How does a small protein grip a site made of exposed strand backbone, aromatic rings and greasy side chains? It has to satisfy the backbone's hydrogen bonds while fitting its own side chains to an uneven surface. Here the site belongs to a Glyoxalase/Bleomycin resistance protein/Dihydroxybiphenyl dioxygenase from Microbotryomycetes, and the binder is a 63-residue minibinder.

Target sequence, possibly one domain of the protein: MVRRSNGVLTRSNVDSDFPQPQQASQLPKISHVLELILYASHLPRSVDFYRSTLRLGEPFLSSDRIAGFSLGNGTTLLLFQRGSTTKVLPMRAPHAPNPFKTPAIIPAHGLSDKDDQVRLKTHFALAVDKPEDVDAWERELGEKGVPLLGKVQWPGGGRSVYFSDPDEHVGELASHGIWPHY

Starting binder: MIRMVKENLGDRLQVTLEDAETGKPKPIMWFPPNITDEQIRNFAKYVLESYPDKDLQEYRKRL

Predicted complex (target, then binder):
């Protein structure tokens, strides 16, 4: 099936035919969160947890600095070795022309090795489908010795179970019914 | 108005936040049986912070 998008002509492609109707350009929509980043004090330990305990399978990306997992809907979980993102990075080759008027840089970000407050740094939620799926994961995490922090049955019908990952990030597995929009 | 009701189930503690007039439960929570009252309050503050329910938000402010 051929789907036609009405709406975008580049201005540089309109050269001689006047008047050409201006396509009303819709601002492209931001659709979803593409990636979640968690910092790990010991990357191999966290890789094992997400690969094997949360059963995300083999990372599609793995190095001493970073591991990446596909979550199946175009969303990525990235695990960064703590202390490995503390340098400012240039965004372009040193001698390439800069097509922008401002320098492109990546600021330093993430946690240093000396940050002792891992458990207060992030919370994240990963989706499952039904409330009963939360119960199944609660049992699996409990059997694997994962610290469980609490379980909630929400008024909208959804369920959540809260757990600690290896760095005491507060993880959540949540079904439909926890938000009006999920 | 919301009230907290605790029930010890042996292997877990059940904590219900319910409408005080009707007794209708809103969130029901479960914890290990050795959880402290302070930990329950902190967990409730945490999970309710963004939940879109007026009565629960008023209750959260009192925790």

All structures here are computed, so read every effect on binding as a prediction rather than a measurement.

Residues numbered above 100 belong to the target, and the rest to the binder unless stated otherwise. The binder's third strand pairs with the target at K151 and Q153, and its first helix lies against a patch around Y162. Each design is made from, and compared with, the best one so far, called the parent.

What does Q39→R/R41→K do in the first helix?

Predicted affinity rises. Neither position holds a lasting contact with the target before or after, so the interface does not explain the gain. The added positive charge or a change within the helix might contribute. Both edits carry forward.

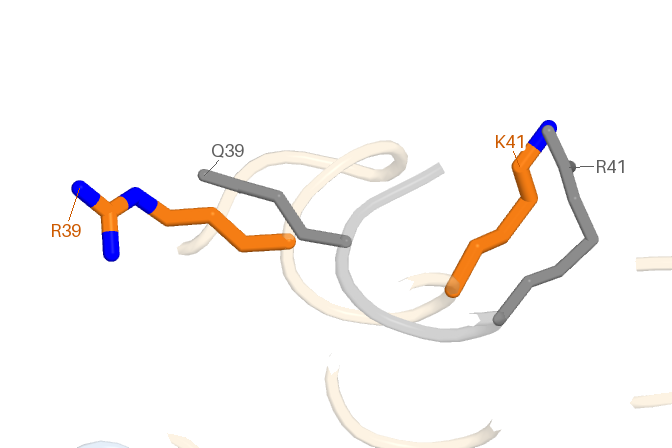
Q39→R/R41→K, with old side chains gray and new ones orange; target residues, blue in close-ups, are too distant to be drawn here. These views use one predicted model apiece and draw its polar contacts as dashes; a bond that most other predictions lack is treated as absent in the text.

How does the binder respond to I28→A/F43→L?

Predicted affinity falls sharply, and the model no longer places the binder with confidence. In the parent, I28 makes a backbone hydrogen bond to Q153, while the ring of F43 rests on L149, G150, V152 and Y162. Leucine may cover that patch poorly, and alanine favors a strand less than isoleucine does. Either could contribute, and the parent stays.

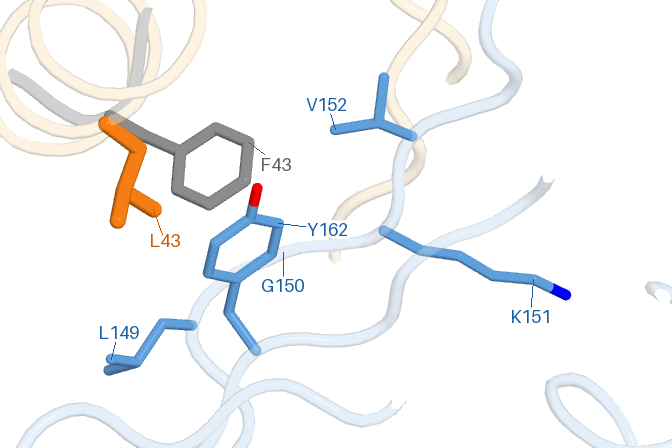
F43→L overlaid on the parent's pose, with target residues L149, G150, V152 and Y162.

What follows from Y46→P/S50→V?

The pair is predicted to destabilize the complex severely, leaving no reliable pose. Helix residue Y46 hydrogen-bonds to H123 and lies against H123, Y162 and V170, whereas loop residue S50 only grazes W179. Proline removes the ring and a backbone NH that the helix needs, making it the likelier cause, though valine is not tested alone.

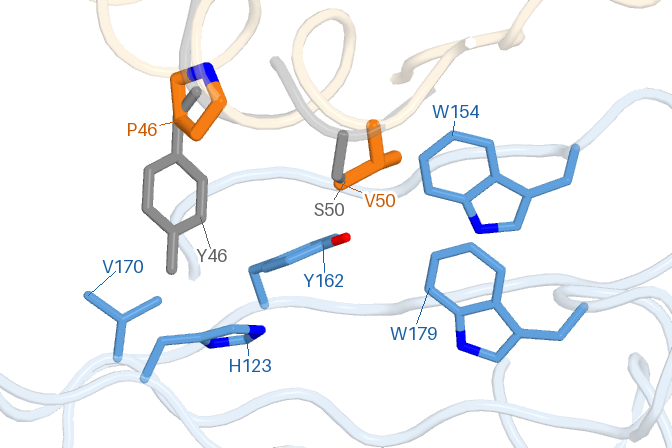
Y46→P/S50→V overlaid on the parent's pose, near target H123, Y162, V170 and W179.

How does F43→W/V47→M fare?

Predicted affinity drops steeply, with no dependable binding arrangement. These positions lie a helical turn apart and both touch Y162, with V47 also meeting W154. The replacements are hydrophobic but larger, so they may crowd the space between helix and target.

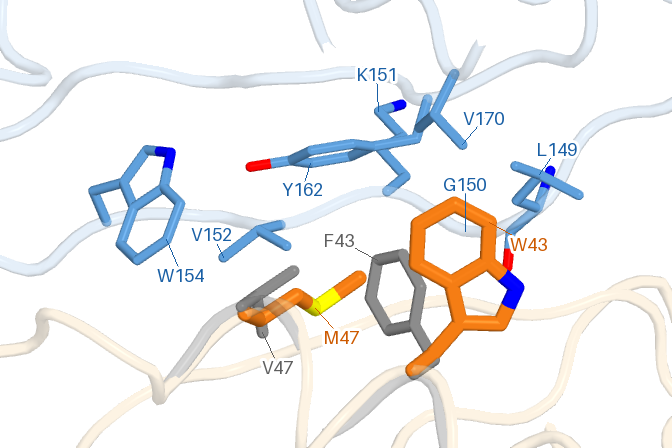
F43→W/V47→M overlaid on the parent's pose, with target G150, V152, W154 and Y162.

What is the effect of F43→Y/S50→D?

The edits are predicted to destabilize the complex greatly, and the binder's placement becomes uncertain. Tyrosine brings a hydroxyl into the largely nonpolar seat of F43, where it may find neither room nor a partner. Aspartate also puts a charge near W179, so the hydroxyl cannot be singled out.

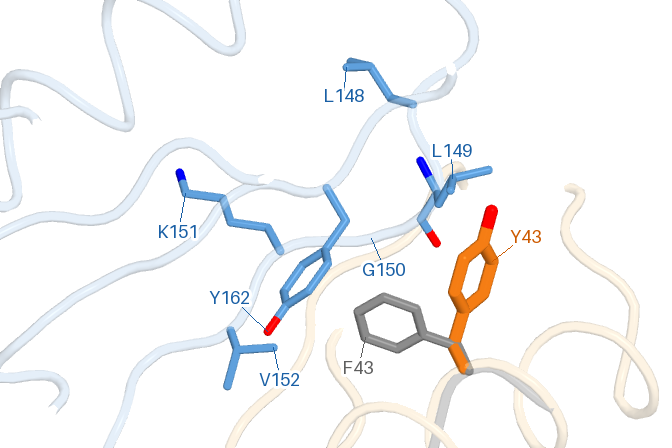
F43→Y overlaid on the parent's pose, among target L149, G150, V152 and Y162.

Where does R12→Y/Y46→W lead?

Predicted affinity falls a long way, and no trustworthy pose emerges. In the starting design, loop residue R12 forms a salt bridge with E138 but also sits near the like charge of K151. Tyrosine would remove both the attraction and the repulsion. At 46, tryptophan's double ring may be too broad for the surface formed by H123, Y162 and V170.

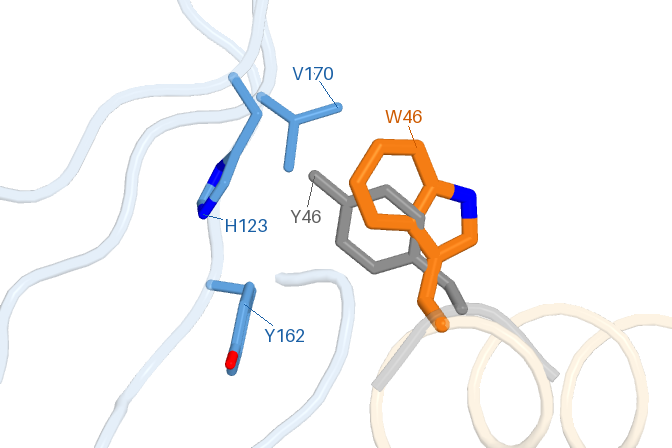
Y46→W overlaid on the parent's pose, beside target H123, Y162 and V170.

What happens with I28→Q/V47→Y?

There is a large fall in predicted affinity, without a credible pose. The bond from position 28 to Q153 uses backbone atoms, which glutamine retains. Suspicion therefore leans toward tyrosine, which needs much more room than valine against W154 and Y162.

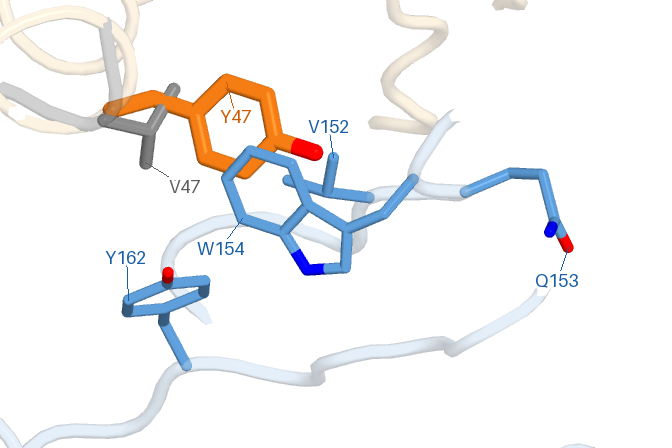
V47→Y overlaid on the parent's pose, with target V152, W154 and Y162.

How does Y46→F/Y51→I compare with the parent?

Predicted affinity falls. F46 has no hydroxyl for H123 and now rests only on Y162, while I51 keeps the loop's contacts with W154 and P155. Packing shifts elsewhere too: V47 trades Y162 for V152, S50 meets W154, F31 leaves G150 and F43 leaves L149. This suggests that the binder settles differently, but does not show which edit moves it. Neither is kept.

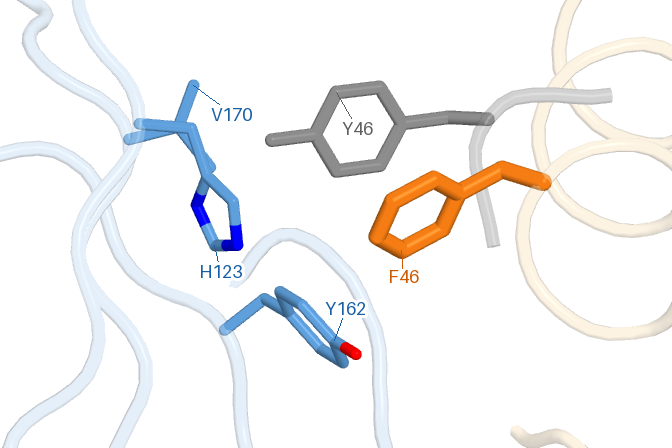
Y46→F beside target H123, Y162 and V170.

What comes of K26→F/M29→Y in the third strand?

The pair is predicted to destabilize the complex strongly, and the model cannot settle on a pose. K26 only brushes P155, and M29 starts out against V152. Bulky rings at these positions might disturb the pairing of the strands, although the contacts cannot confirm it.

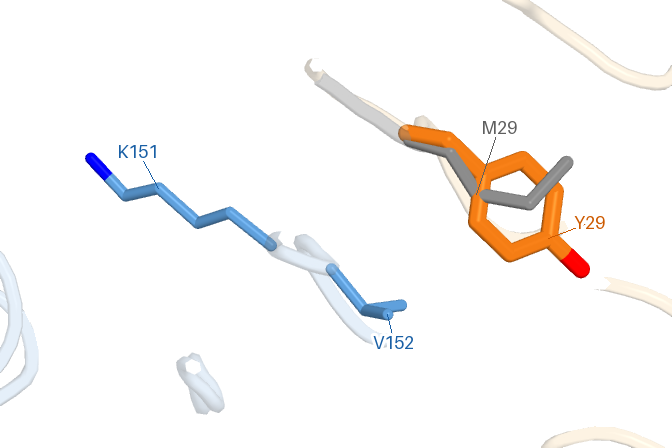
M29→Y next to target K151 and V152.

What about K26→I/Y46→I?

Predicted affinity falls heavily, with the binding mode left unresolved. Position 26 has little contact to lose, but Y46 spans H123, Y162 and V170. Short, branched isoleucine probably cannot replace that flat ring, and it is less comfortable in a helix. The edit at 26 may also play a part.

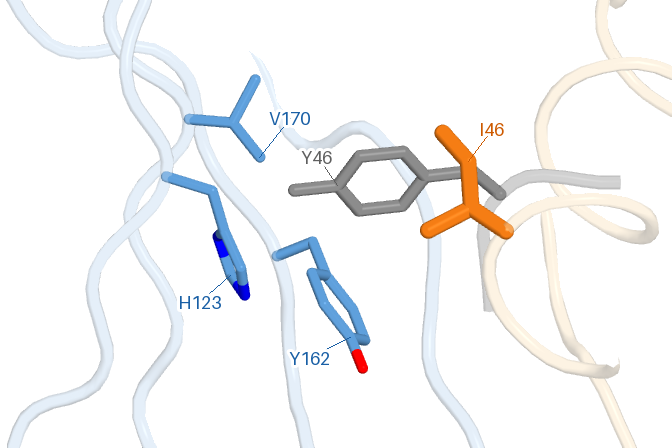
Y46→I with target H123, Y162 and V170.

What does I28→L/S50→D change?

It lowers predicted affinity greatly. L28 keeps the backbone bond to Q153 and adds packing against it, while D50 exchanges serine's faint touch on W179 for a salt bridge with the target's R4. These contacts do not account for the loss. Both designs containing D50 fare badly, which casts doubt on that charge without isolating it.

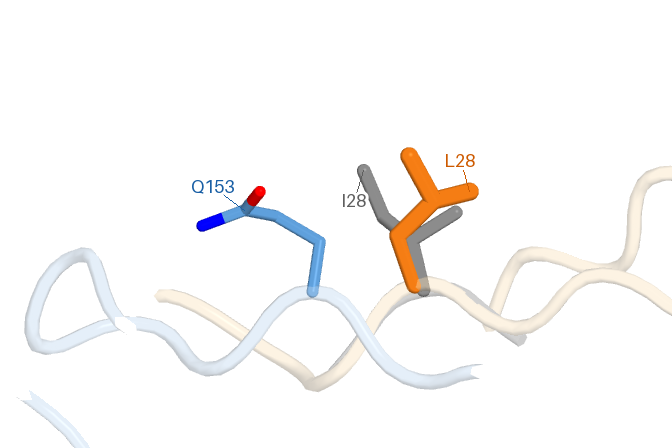
I28→L beside target Q153, with the parent overlaid on the new pose.

How does P27→M/Y46→F turn out?

This pair is predicted to stabilize the complex. The parent's P27 only skims the stretch from V152 to P155, whereas the longer, flexible M27 nestles against V152, W154 and P155. F46 gives up the hydrogen bond to H123 but keeps its ring against H123, Y162 and V170, and P52 gains packing on W179 and P180.

Better nonpolar coverage plausibly explains the gain, though the credit cannot be divided. The hydroxyl at 46 appears dispensable here, which hints that Y51→I contributed to the earlier loss. M27 and F46 join the parent.

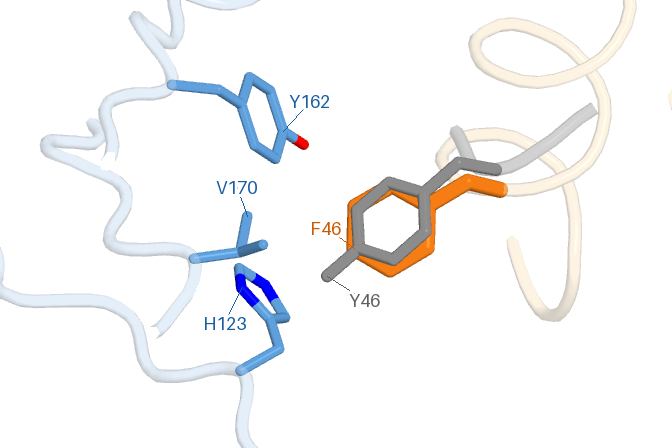
Y46→F and the neighboring target residues H123, Y162 and V170.

What results from M29→R/V47→I?

Predicted affinity plunges, and confidence in the pose is lost. In this parent, M29 makes only glancing contact with K151 and V152, and arginine could bring a like charge toward that lysine. Isoleucine adds just one carbon to V47 against W154 and Y162, but every enlargement tried there has accompanied a large loss, consistent with a tight fit.

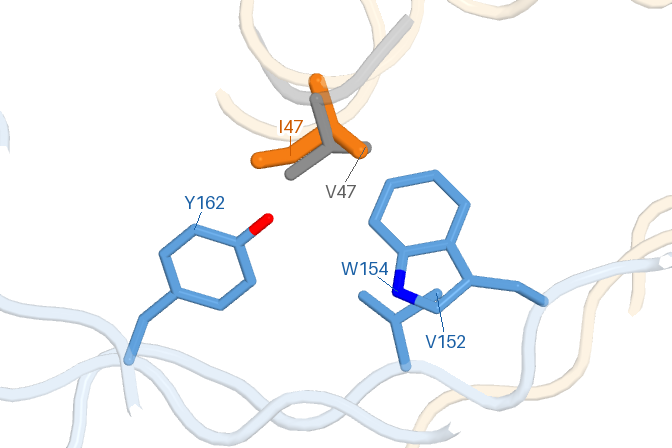
V47→I overlaid on the parent's pose, with target V152, W154 and Y162.

What difference does D19→N/M29→I make?

Predicted affinity is essentially unchanged. Position 19, in the second strand, stays clear of the target with either residue. I29 sits more firmly on V152 than methionine does, while F31 loses its contact with G150, so the changes may offset each other. The parent is retained.

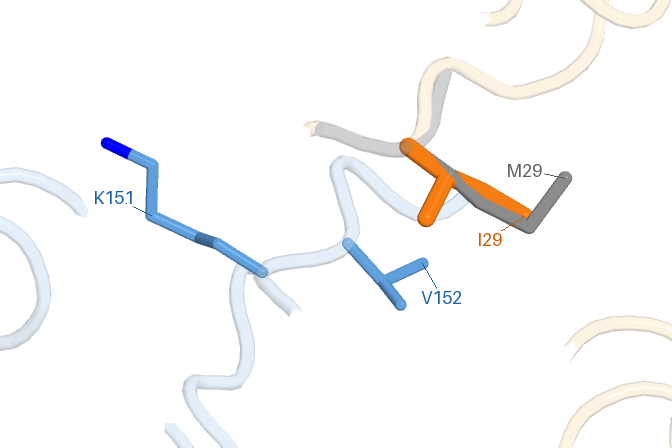
M29→I next to target K151 and V152.

How does the complex take M27→I/I28→Q?

The edits are predicted to destabilize it. I27 still touches W154 and P155 but no longer reaches V152, suggesting that methionine's length is useful. Q28 preserves the backbone bond to Q153, though it may support the strand less well. Neither edit carries forward.

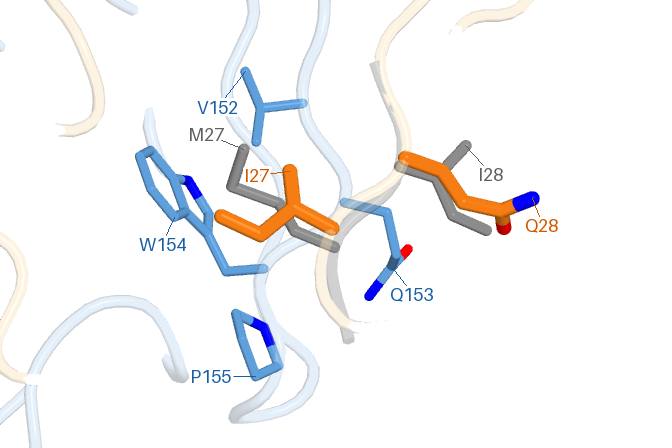
M27→I/I28→Q along target V152, Q153, W154 and P155.

What does K26→S/P32→D do?

Predicted affinity goes up. Like the lysine before it, S26 only grazes W154 and P155, now brushing Q153 as well. Loop position 32 has no stable target contact either way. The contacts offer no clear explanation, although a lower net charge or a freer backbone might matter. Both edits are kept.

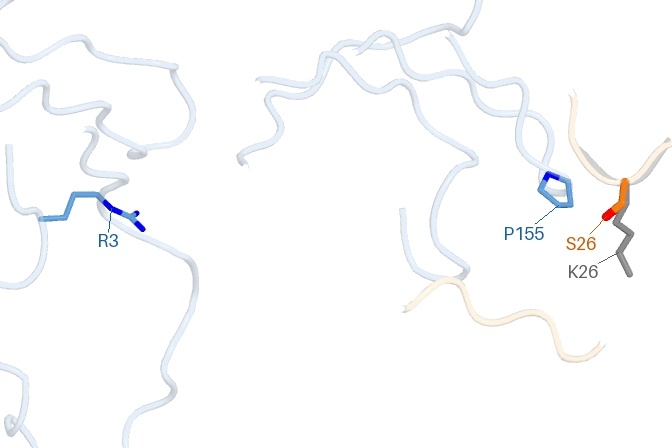
K26→S near the target's R3 and P155.

The best design overall is this last one, carrying K26→S/P27→M/P32→D/Q39→R/R41→K/Y46→F. Its modeled interface is confident, and its predicted affinity is far above that of the starting binder.

Final binder: MIRMVKENLGDRLQVTLEDAETGKPSMIMWFDPNITDERIKNFAKFVLESYPDKDLQEYRKRL

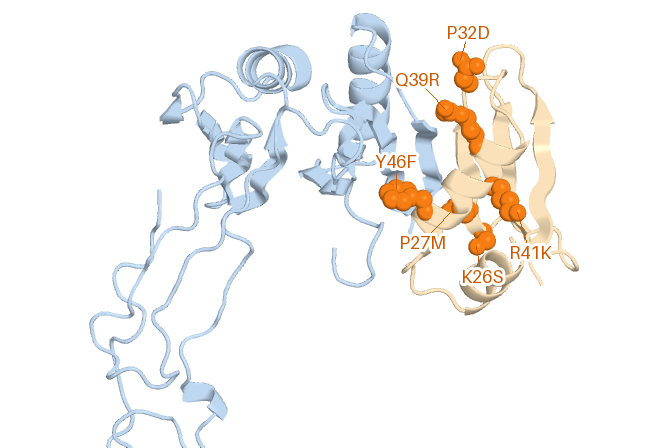
The whole final complex, with the target pale blue, the binder pale orange and side chains that differ from the start as orange spheres.

For this target, the predictions favor a paired strand beside closely fitted hydrophobic side chains. I28 and W30 supply backbone bonds to Q153 and K151, with the W30 ring lying over both and F31 covering G150. Position 27 does best with a long, flexible side chain such as methionine, reaching V152 and W154. Position 29 appears to accept methionine or isoleucine.

On the helix, the models favor phenylalanine at 43 against L149, G150, V152 and Y162, a single aromatic ring at 46 against H123, Y162 and V170, and small valine at 47 against W154 and Y162. Beyond it, Y51 covers W154 and P155, P52 meets W179 and P180, and L56 rests on P155.

Because edits come in pairs, the cautions are inferences. The predictions argue against replacing F43 or I28, enlarging V47, placing proline, isoleucine or tryptophan at 46, putting tyrosine or arginine at 29, and introducing aspartate at 50. They favor preserving this fit, with room for change at peripheral positions such as 32, 39 and 41.